Researcher: The target is a DUF504 domain-containing protein from Pyrodictiaceae: MCTRVIVGRKRGVIEEQLRRIIYGNKCLNCTILVVDRARTVGYREIPASVIVKVTQSYLVLKDGTIIPLHRILCIKDERGNIIWKR

The starting nanobody, numbered sequentially along its chain, is: QVQLVESGGGSVQPGGSLRLSCVVSGYTPRIFFMGWFRQVPGKGLEWVSGIHRKSGDSYYADSVKGRFTISQDNAKNTVYLQMNSLKPEDTAMYYCAAVEEDDDGDLDYKYWGKGTQVTVSS

Predicted starting complex, target first:
């Protein structure tokens, strides 16, 4: 599901990589896929629009959810193309 | 064990202010984030604000940004919510909650207080 590699060379720490994408033009309607062991499929999808902040260690969402950065599997654009993956 | 007790709720007129307190007993180093939630009867929980315990970094829902301030006094194991410019739509039961990192790295609001009522009406 997050097996394709579409983006070019990654630079910097994960926080900086995620900030470039989530706050950048490429993520206007993108979706963040995160590990969720409570779900049968093992992940859940989160619209980037609900992210309040990308910090050094976690995401803060508008519903108060705290997601560790290492739980992020990939980011998909509106068409389903993987634009970042772990 | 961790217990959270809220206080400071009450009735105020629109435009008024209240300060909520959340005293944490049984605190552990694994609690790294504290939050305030609110609930209107018949509706789901709404996140209001959160604070990272070590850094003091604070986060707010758009509906309260600029009117509410979260803070903490780690010497007293207490988290506060200063609520200014209160509106009737702020009427709710307010809950304090704590996030603990478990051994699997999950970051859940594991501990919850019983709540304190805030009522804003003429």
């Amino acid at each position: 599901m997050c097996t394709r590699v579409i983006v070019g060379r990654k630079r910097g720490v994960i926080e900086e990589q995620l900030r470039r994408i989530i706050y950048g033009n490429k993520c206007l309607n993108c979706t963040i896929l995160v590990v969720d062991r409570a779900r049968t499929v093992g992940y859940r999808e989160i619209p980037a629009s609900v992210i309040v902040k990308v910090t050094q260690s976690y995401l803060v969402l508008k519903d108060g959810t705290i997601i560790p950065l290492h739980r992020i599997l990939c980011i998909k654009d509106e068409r389903g193309n993987i634009i970042w993956k772990r | 064990q961790v217990q959270l007790v809220e206080s400071g709720g009450g009735s105020v007129q629109p435009g008024g202010s209240l300060r909520l307190s959340c005293v944490v007993s049984g605190y552990t180093p694994r609690i790294f984030f504290m939050g305030w939630f609110r609930q209107v009867p018949g509706k789901g929980l709404e996140w209001v604000s959160g604070i990272h315990r070590k850094s003091g970094d604070s986060y707010y829902a758009d509906s309260v940004k600029g009117r509410f301030t979260i803070s903490q006094d780690n010497a007293k194991n207490t988290v506060y919510l200063q609520m200014n410019s209160l509106k009737p739509e702020d009427t709710a039961m307010y809950y304090c909650a704590a996030v603990e990192e478990d051994d699997d790295g999950d970051l859940d609001y594991k501990y919850w207080g019983k709540g304190t009522q805030v009522t804003v009406s003429s």

Modeller: Every structure and binding outcome here is computed rather than measured.

Researcher: Would changing the binder's arginine 53 to alanine and leucine 107 to glycine mature affinity?

Modeller: No, predicted affinity stays flat. Position 53 in CDR2 has no stable contact either way. In CDR3, Leu107 lies against the target's Ile66 and Pro68, whereas glycine only grazes Thr65 and Ile66, so leucine's bulk seems dispensable. The starting design remains our template, the best so far.

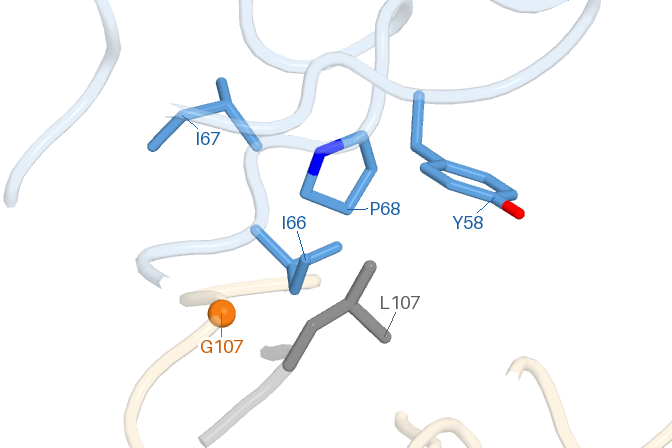
Leucine 107 to glycine near Tyr58, Ile66, Ile67 and Pro68, with old side chains gray, new ones orange and target residues blue. Throughout, dashed lines are the polar contacts of just the one model drawn; the discussion ignores those that don't recur across predictions.

Researcher: Would ordering histidine 52 to aspartate give me a better binder?

Modeller: Yes, a better predicted binder. Histidine in CDR2 rests against the target's Tyr58, while aspartate hydrogen-bonds to it. A carboxylate is a good partner for a tyrosine hydroxyl, which probably outweighs the binder's Phe32 losing contact with target Ile66. This variant becomes the template.

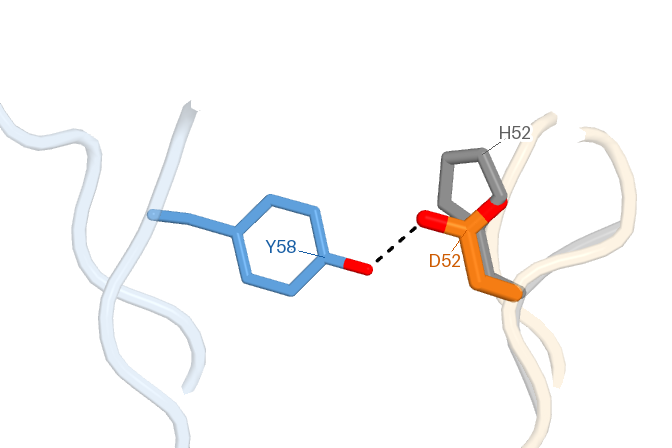
Histidine 52 to aspartate beside target Tyr58.

Researcher: If you tried aspartate 106 to glycine, what would you anticipate?

Modeller: Essentially no change in predicted binding. This CDR3 replacement trades a salt bridge with the target's Arg71 for a glancing contact. Such pairs often contribute little when water competes for both charges. The template stays.

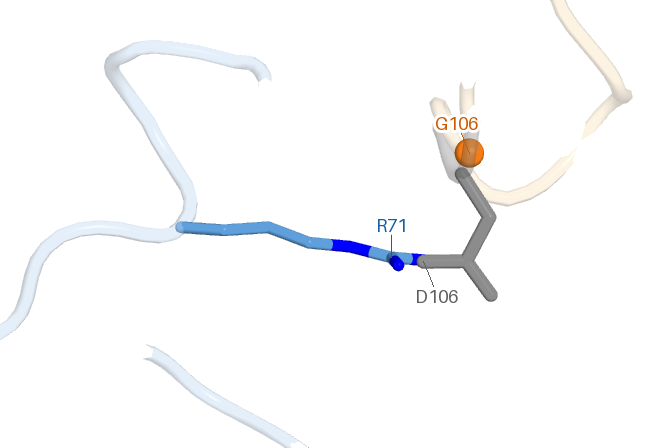
Aspartate 106 to glycine beside target Arg71.

Researcher: Can phenylalanine 32 to aspartate, aspartate 52 to arginine and valine 99 to threonine be regarded as beneficial?

Modeller: No, they are predicted to be very detrimental, leaving no reliable binding arrangement. In the template, Phe32 in CDR1 and Asp52 both engage target Tyr58, and Val99 in CDR3 brushes target Ile66. Disturbing both of Tyr58's partners may be responsible, but no replacement is isolated.

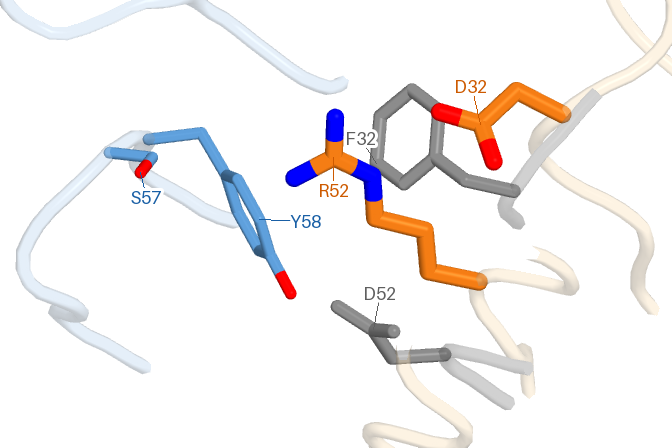
Aspartate 52 to arginine and phenylalanine 32 to aspartate near target Ser57 and Tyr58.

Researcher: Would aspartate 103 to glutamate be an affinity-maturing change?

Modeller: No, computed affinity stays flat. Neither acid at this CDR3 position keeps contact with the target, so the template is unchanged.

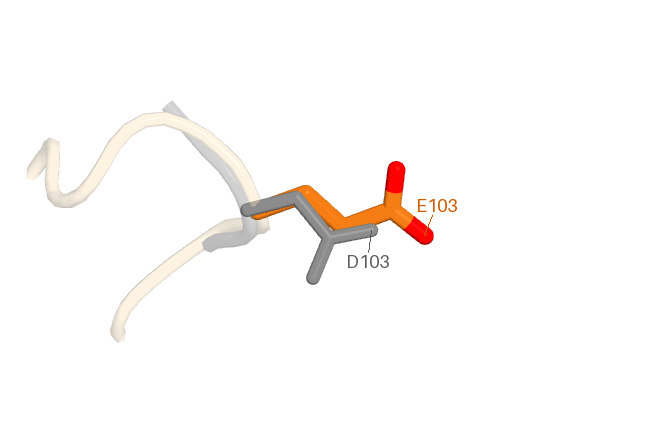
Aspartate 103 to glutamate, with no target residue close enough to draw.

Researcher: Would glycine 105 to lysine with aspartate 106 to glycine give me a better binder?

Modeller: No, a worse one is predicted. Gly105 in CDR3 skims the target's Pro68, His70 and Arg71; lysine instead grazes Asp36 and Ala38 as the binder shifts. Gly106 makes a backbone hydrogen bond to Arg71, but Asp104 loses its own, and Leu107 leaves target Ile66. Since Gly106 alone is neutral, lysine is the likelier cause.

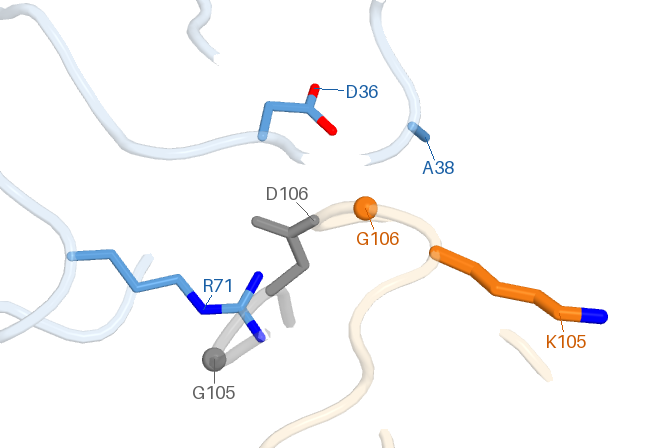
Aspartate 106 to glycine and glycine 105 to lysine near target Asp36, Ala38 and Arg71, with the old binder overlaid on the new pose.

Researcher: What would you anticipate from aspartate 104 to glutamate with glycine 105 to lysine?

Modeller: A predicted decline. The backbone hydrogen bond to target Arg71 passes from position 104 to Lys105, and Glu104 only brushes target Arg37 and Arg71. The framework's Trp47 also loses target Lys62. Both Lys105 variants fare worse, hinting that this part of the loop needs glycine's compactness or flexibility.

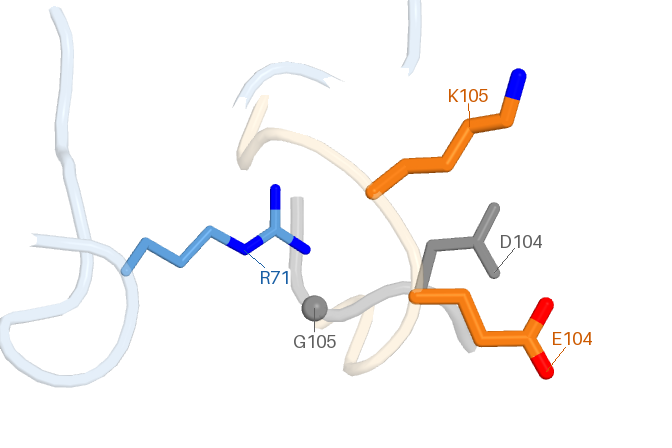
Glycine 105 to lysine and aspartate 104 to glutamate near target Arg71, with the old binder overlaid on the new pose.

Researcher: Can aspartate 106 to glycine with leucine 107 to alanine be considered beneficial?

Modeller: Yes, it is predicted to be beneficial. The salt bridge to target Arg71 goes, but alanine keeps leucine's contacts with Ile66 and Pro68. The binder's Gly105 gains a backbone hydrogen bond to target His70, and Phe32 regains Ile66. As Gly106 alone is neutral, alanine probably helps, alone or in combination, perhaps by letting the loop settle closer. Both replacements enter the template.

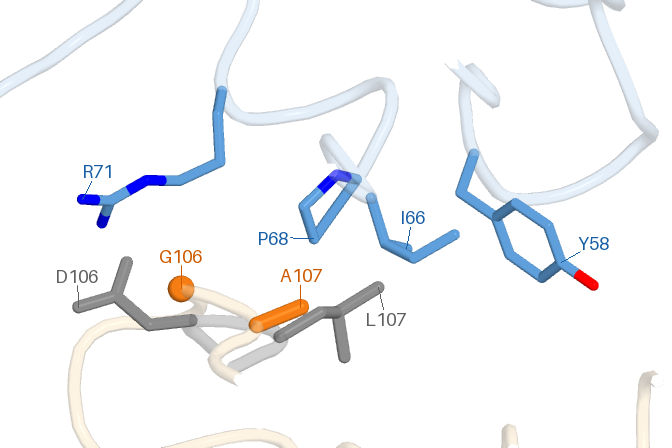
Leucine 107 to alanine and aspartate 106 to glycine near target Tyr58, Ile66, Pro68 and Arg71.

Researcher: Would phenylalanine 33 to isoleucine mature affinity?

Modeller: No, modelled affinity stays flat. Both side chains at this CDR1 position nestle against the target's Tyr58 and Ile66, suggesting that hydrophobic bulk suffices without a ring. The binder's Tyr59 adds a hydrogen bond to Tyr58 without evident benefit, so Phe33 stays.

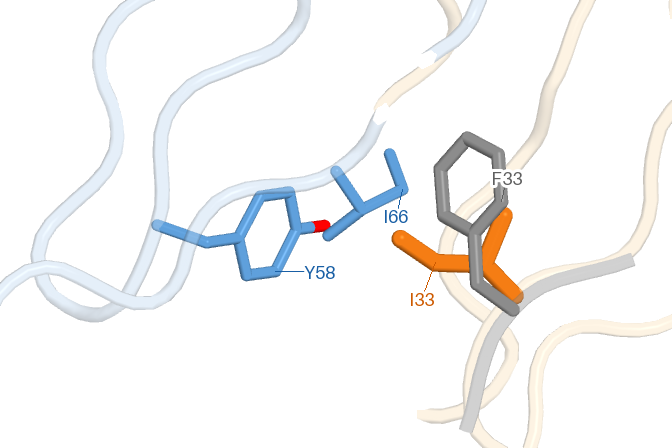
Phenylalanine 33 to isoleucine beside target Tyr58 and Ile66.

Researcher: Would ordering aspartate 52 to glutamate, tyrosine 59 to asparagine and alanine 107 to valine give me a better binder?

Modeller: No, a much worse one is predicted. Glu52 touches target Tyr58 without the hydrogen bond. In CDR2, Tyr59's packing against target Lys53 and Val60 gives way to asparagine's hydrogen bonds with Lys53 and Tyr58. Val107 loses target Pro68, the binder shifts, and Trp47 leaves target Lys62 and Asp63. The new polar contacts apparently cannot compensate for the lost fit, though the blame cannot be divided.

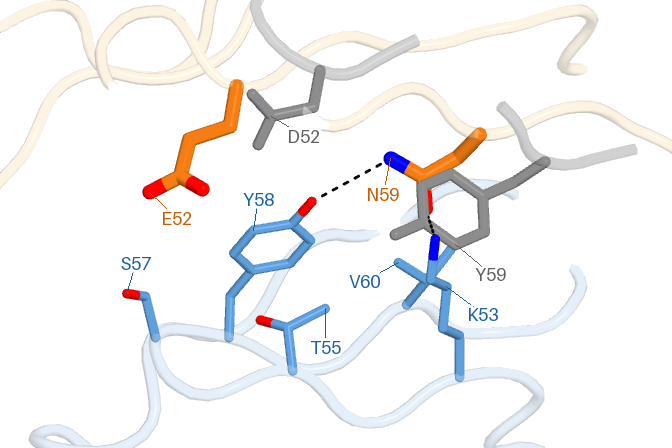
Tyrosine 59 to asparagine and aspartate 52 to glutamate near target Lys53, Tyr58 and Val60.

Researcher: What would you expect from phenylalanine 33 to alanine, aspartate 52 to arginine and aspartate 104 to asparagine?

Modeller: A steep predicted decline, with no credible placement on the target. Alanine removes most of the bulk facing target Tyr58 and Ile66, and arginine reverses the charge beside Tyr58. Either seems more damaging than asparagine, since position 104 bonds to target Arg71 through backbone, but none is tested alone.

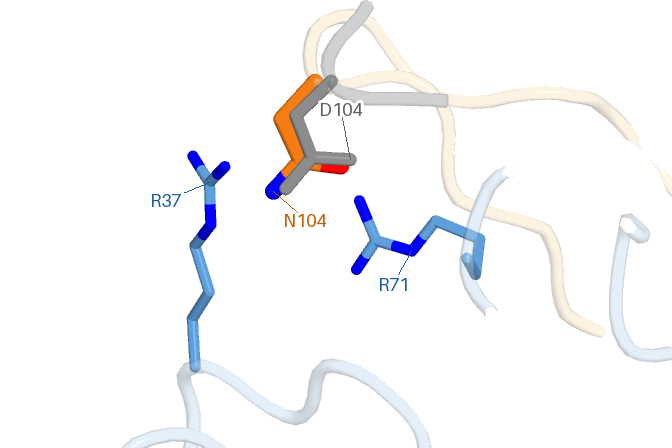
Aspartate 104 to asparagine near target Arg37 and Arg71, with the variant overlaid on the earlier pose.

Researcher: Can tyrosine 109 to phenylalanine be regarded as beneficial?

Modeller: No, it is predicted to be highly detrimental. Tyr109 in CDR3 lies against the target's Gly64 and hydrogen-bonds to its backbone. Phenylalanine lacks only the hydroxyl, yet the modelled complex becomes unreliable, which points to that bond as an anchor.

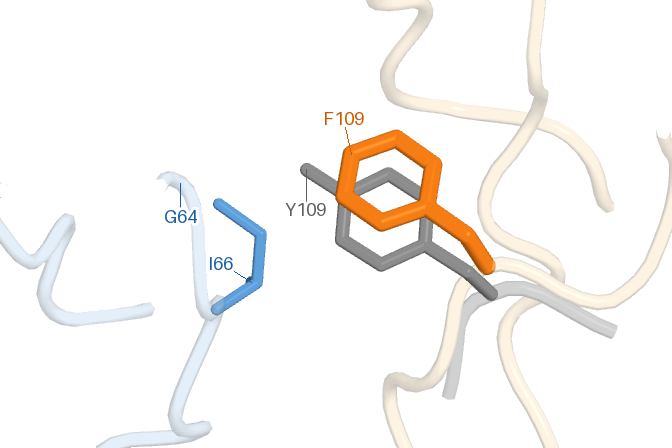
Tyrosine 109 to phenylalanine near target Gly64 and Ile66.

Researcher: Would phenylalanine 33 to methionine with glycine 105 to aspartate mature affinity?

Modeller: No, it erodes predicted affinity. Methionine preserves the contacts with target Tyr58 and Ile66, but Asp105 loses the backbone bond to target His70 and merely grazes Arg71. That makes position 105 the likelier cause, and suggests glycine suits it better than either charge.

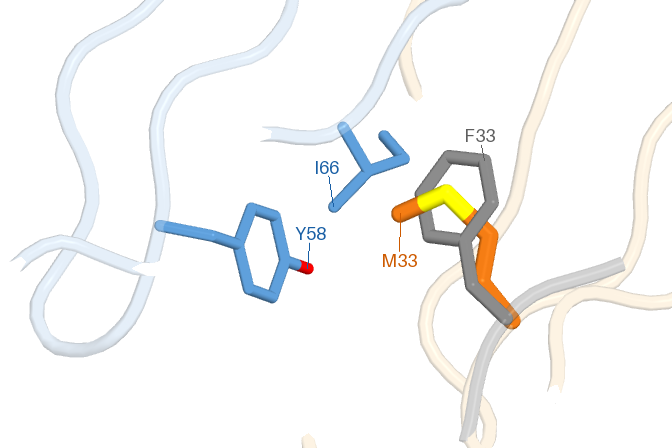
Phenylalanine 33 to methionine beside target Tyr58 and Ile66.

Researcher: Would ordering phenylalanine 33 to leucine give me a better binder?

Modeller: No, an equivalent one is predicted. Like isoleucine, leucine covers the same nonpolar patch on target Tyr58 and Ile66. The template keeps phenylalanine.

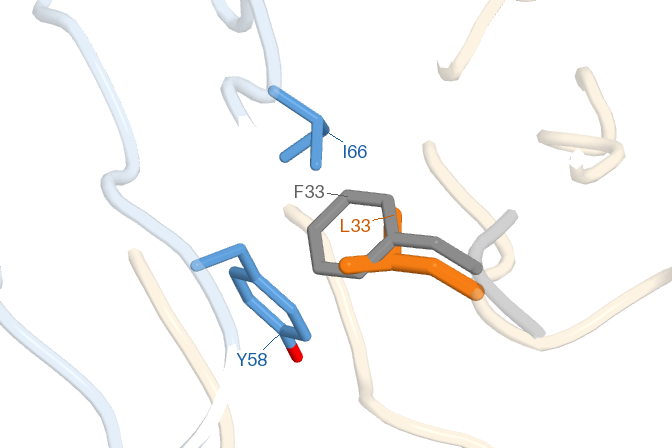
Phenylalanine 33 to leucine beside target Tyr58 and Ile66.

Researcher: If you tried phenylalanine 33 to glutamate with aspartate 104 to proline, what would you anticipate?

Modeller: A large predicted decline, with no dependable docking. Glutamate brings a charge to the nonpolar patch at target Tyr58 and Ile66, while proline constrains the backbone that bonds to target Arg71. Either could be responsible.

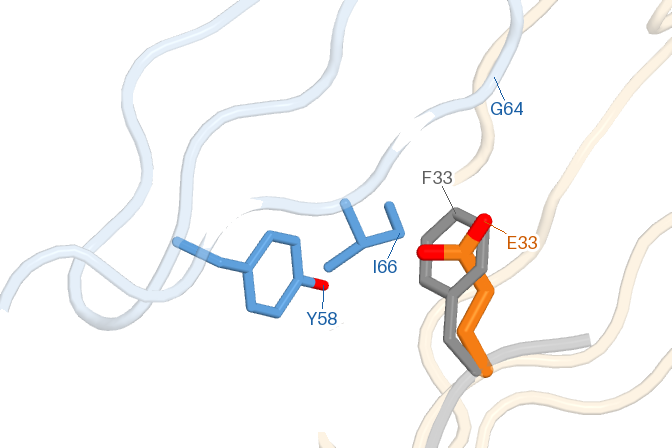
Phenylalanine 33 to glutamate near target Tyr58, Gly64 and Ile66, with the variant overlaid on the earlier pose.

Researcher: Can tyrosine 109 to leucine be considered beneficial?

Modeller: No, the predicted harm is severe, and the binder's placement is again uncertain. Leucine's side chain, like phenylalanine's, cannot hydrogen-bond to the backbone of target Gly64. Hydrophobicity alone seems insufficient here.

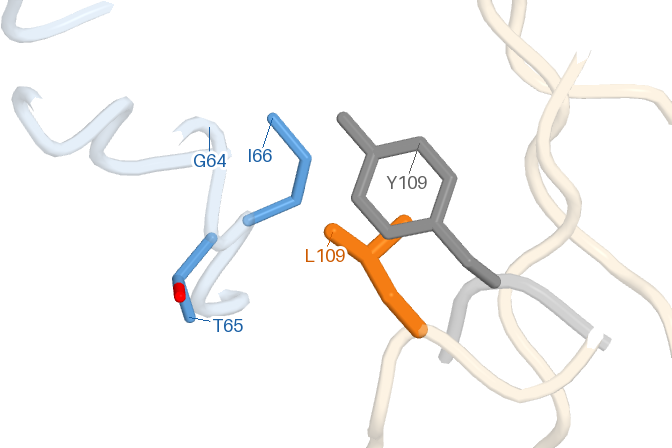
Tyrosine 109 to leucine near target Gly64, Thr65 and Ile66.

Researcher: Would phenylalanine 32 to valine with tyrosine 59 to histidine mature affinity?

Modeller: No, it erodes computed affinity. Valine gives up Phe32's contacts with target Tyr58 and Ile66. Histidine still meets target Lys53 and Val60, though with a smaller, more polar ring. The binder's Gly105 also loses its bond to target His70. The two replacements' effects cannot be separated.

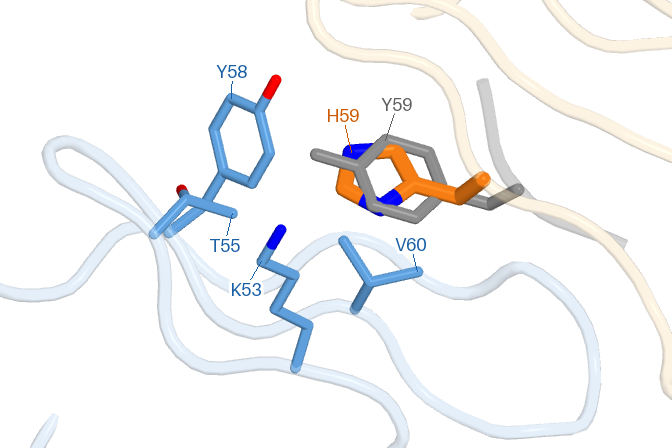
Tyrosine 59 to histidine near target Lys53, Thr55, Tyr58 and Val60.

Researcher: Would ordering phenylalanine 32 to proline, aspartate 104 to glutamate and glycine 106 to arginine give me a better binder?

Modeller: Yes, a better predicted binder, and the new template. Proline makes no lasting contact, but neighbouring Ile31 now meets target Tyr58, and Tyr59 reaches target Val52. Glu104 retains the backbone bond to target Arg71, while Arg106 lies against that arginine despite their like charges, as arginines sometimes do. Gly105 loses its bond to target His70. The contacts do not clearly explain the gain or single out one replacement.

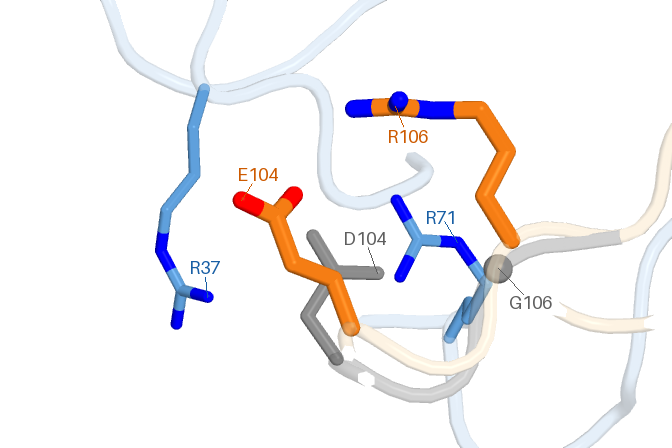
Aspartate 104 to glutamate and glycine 106 to arginine near target Arg37 and Arg71.

Researcher: What would you anticipate from aspartate 52 to proline, tyrosine 59 to phenylalanine and glutamate 101 to glycine?

Modeller: A sharp predicted decline, with no trustworthy complex. Proline removes the carboxylate that bonds to target Tyr58. Phenylalanine strips the hydroxyl from the ring covering target Val52, Lys53 and Val60, and Glu101 in CDR3 only brushes target Pro68 and His70. Position 52 is a plausible but unproven cause.

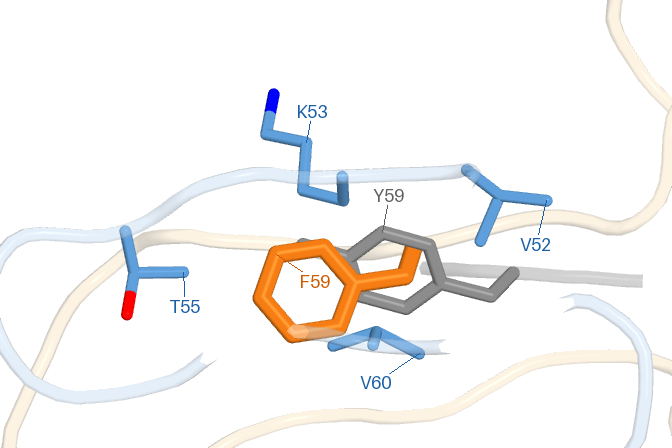
Tyrosine 59 to phenylalanine near target Val52, Lys53, Thr55 and Val60.

Researcher: Which design is best overall?

Modeller: The template carrying Pro32, Asp52, Glu104, Arg106 and Ala107, with a confidently modelled interface and far better predicted binding than the start: QVQLVESGGGSVQPGGSLRLSCVVSGYTPRIPFMGWFRQVPGKGLEWVSGIDRKSGDSYYADSVKGRFTISQDNAKNTVYLQMNSLKPEDTAMYYCAAVEEDDEGRADYKYWGKGTQVTVSS

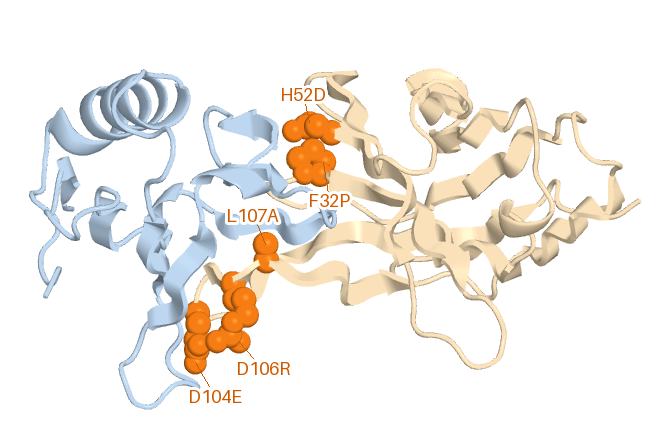
The whole final complex, target pale blue and binder pale orange, with side chains that differ from the start as orange spheres.

Researcher: What does this target want from a binder?

Modeller: The predictions favor two polar anchors: the binder's Tyr109 bonding to the backbone of target Gly64, and Asp52 bonding to target Tyr58. Around them, they favor a sizeable hydrophobic residue at 33 against Tyr58 and Ile66, with phenylalanine, leucine and isoleucine comparable, and compact alanine at 107 against Ile66 and Pro68.

Ile31 also covers target Tyr58 and Pro68, Tyr59 spans Val52, Lys53 and Val60, Asp57 pairs with Lys53, and Trp47 rests on Lys62 to Gly64. Target Arg71 accepts a backbone bond from position 104 and does not seem to need an opposite charge at 106.

The predictions argue most clearly against losing Tyr109's hydroxyl. With less certainty, because the replacements come in combinations, they disfavor replacing Asp52, Tyr59 or Gly105, and putting a tiny or charged residue at 33.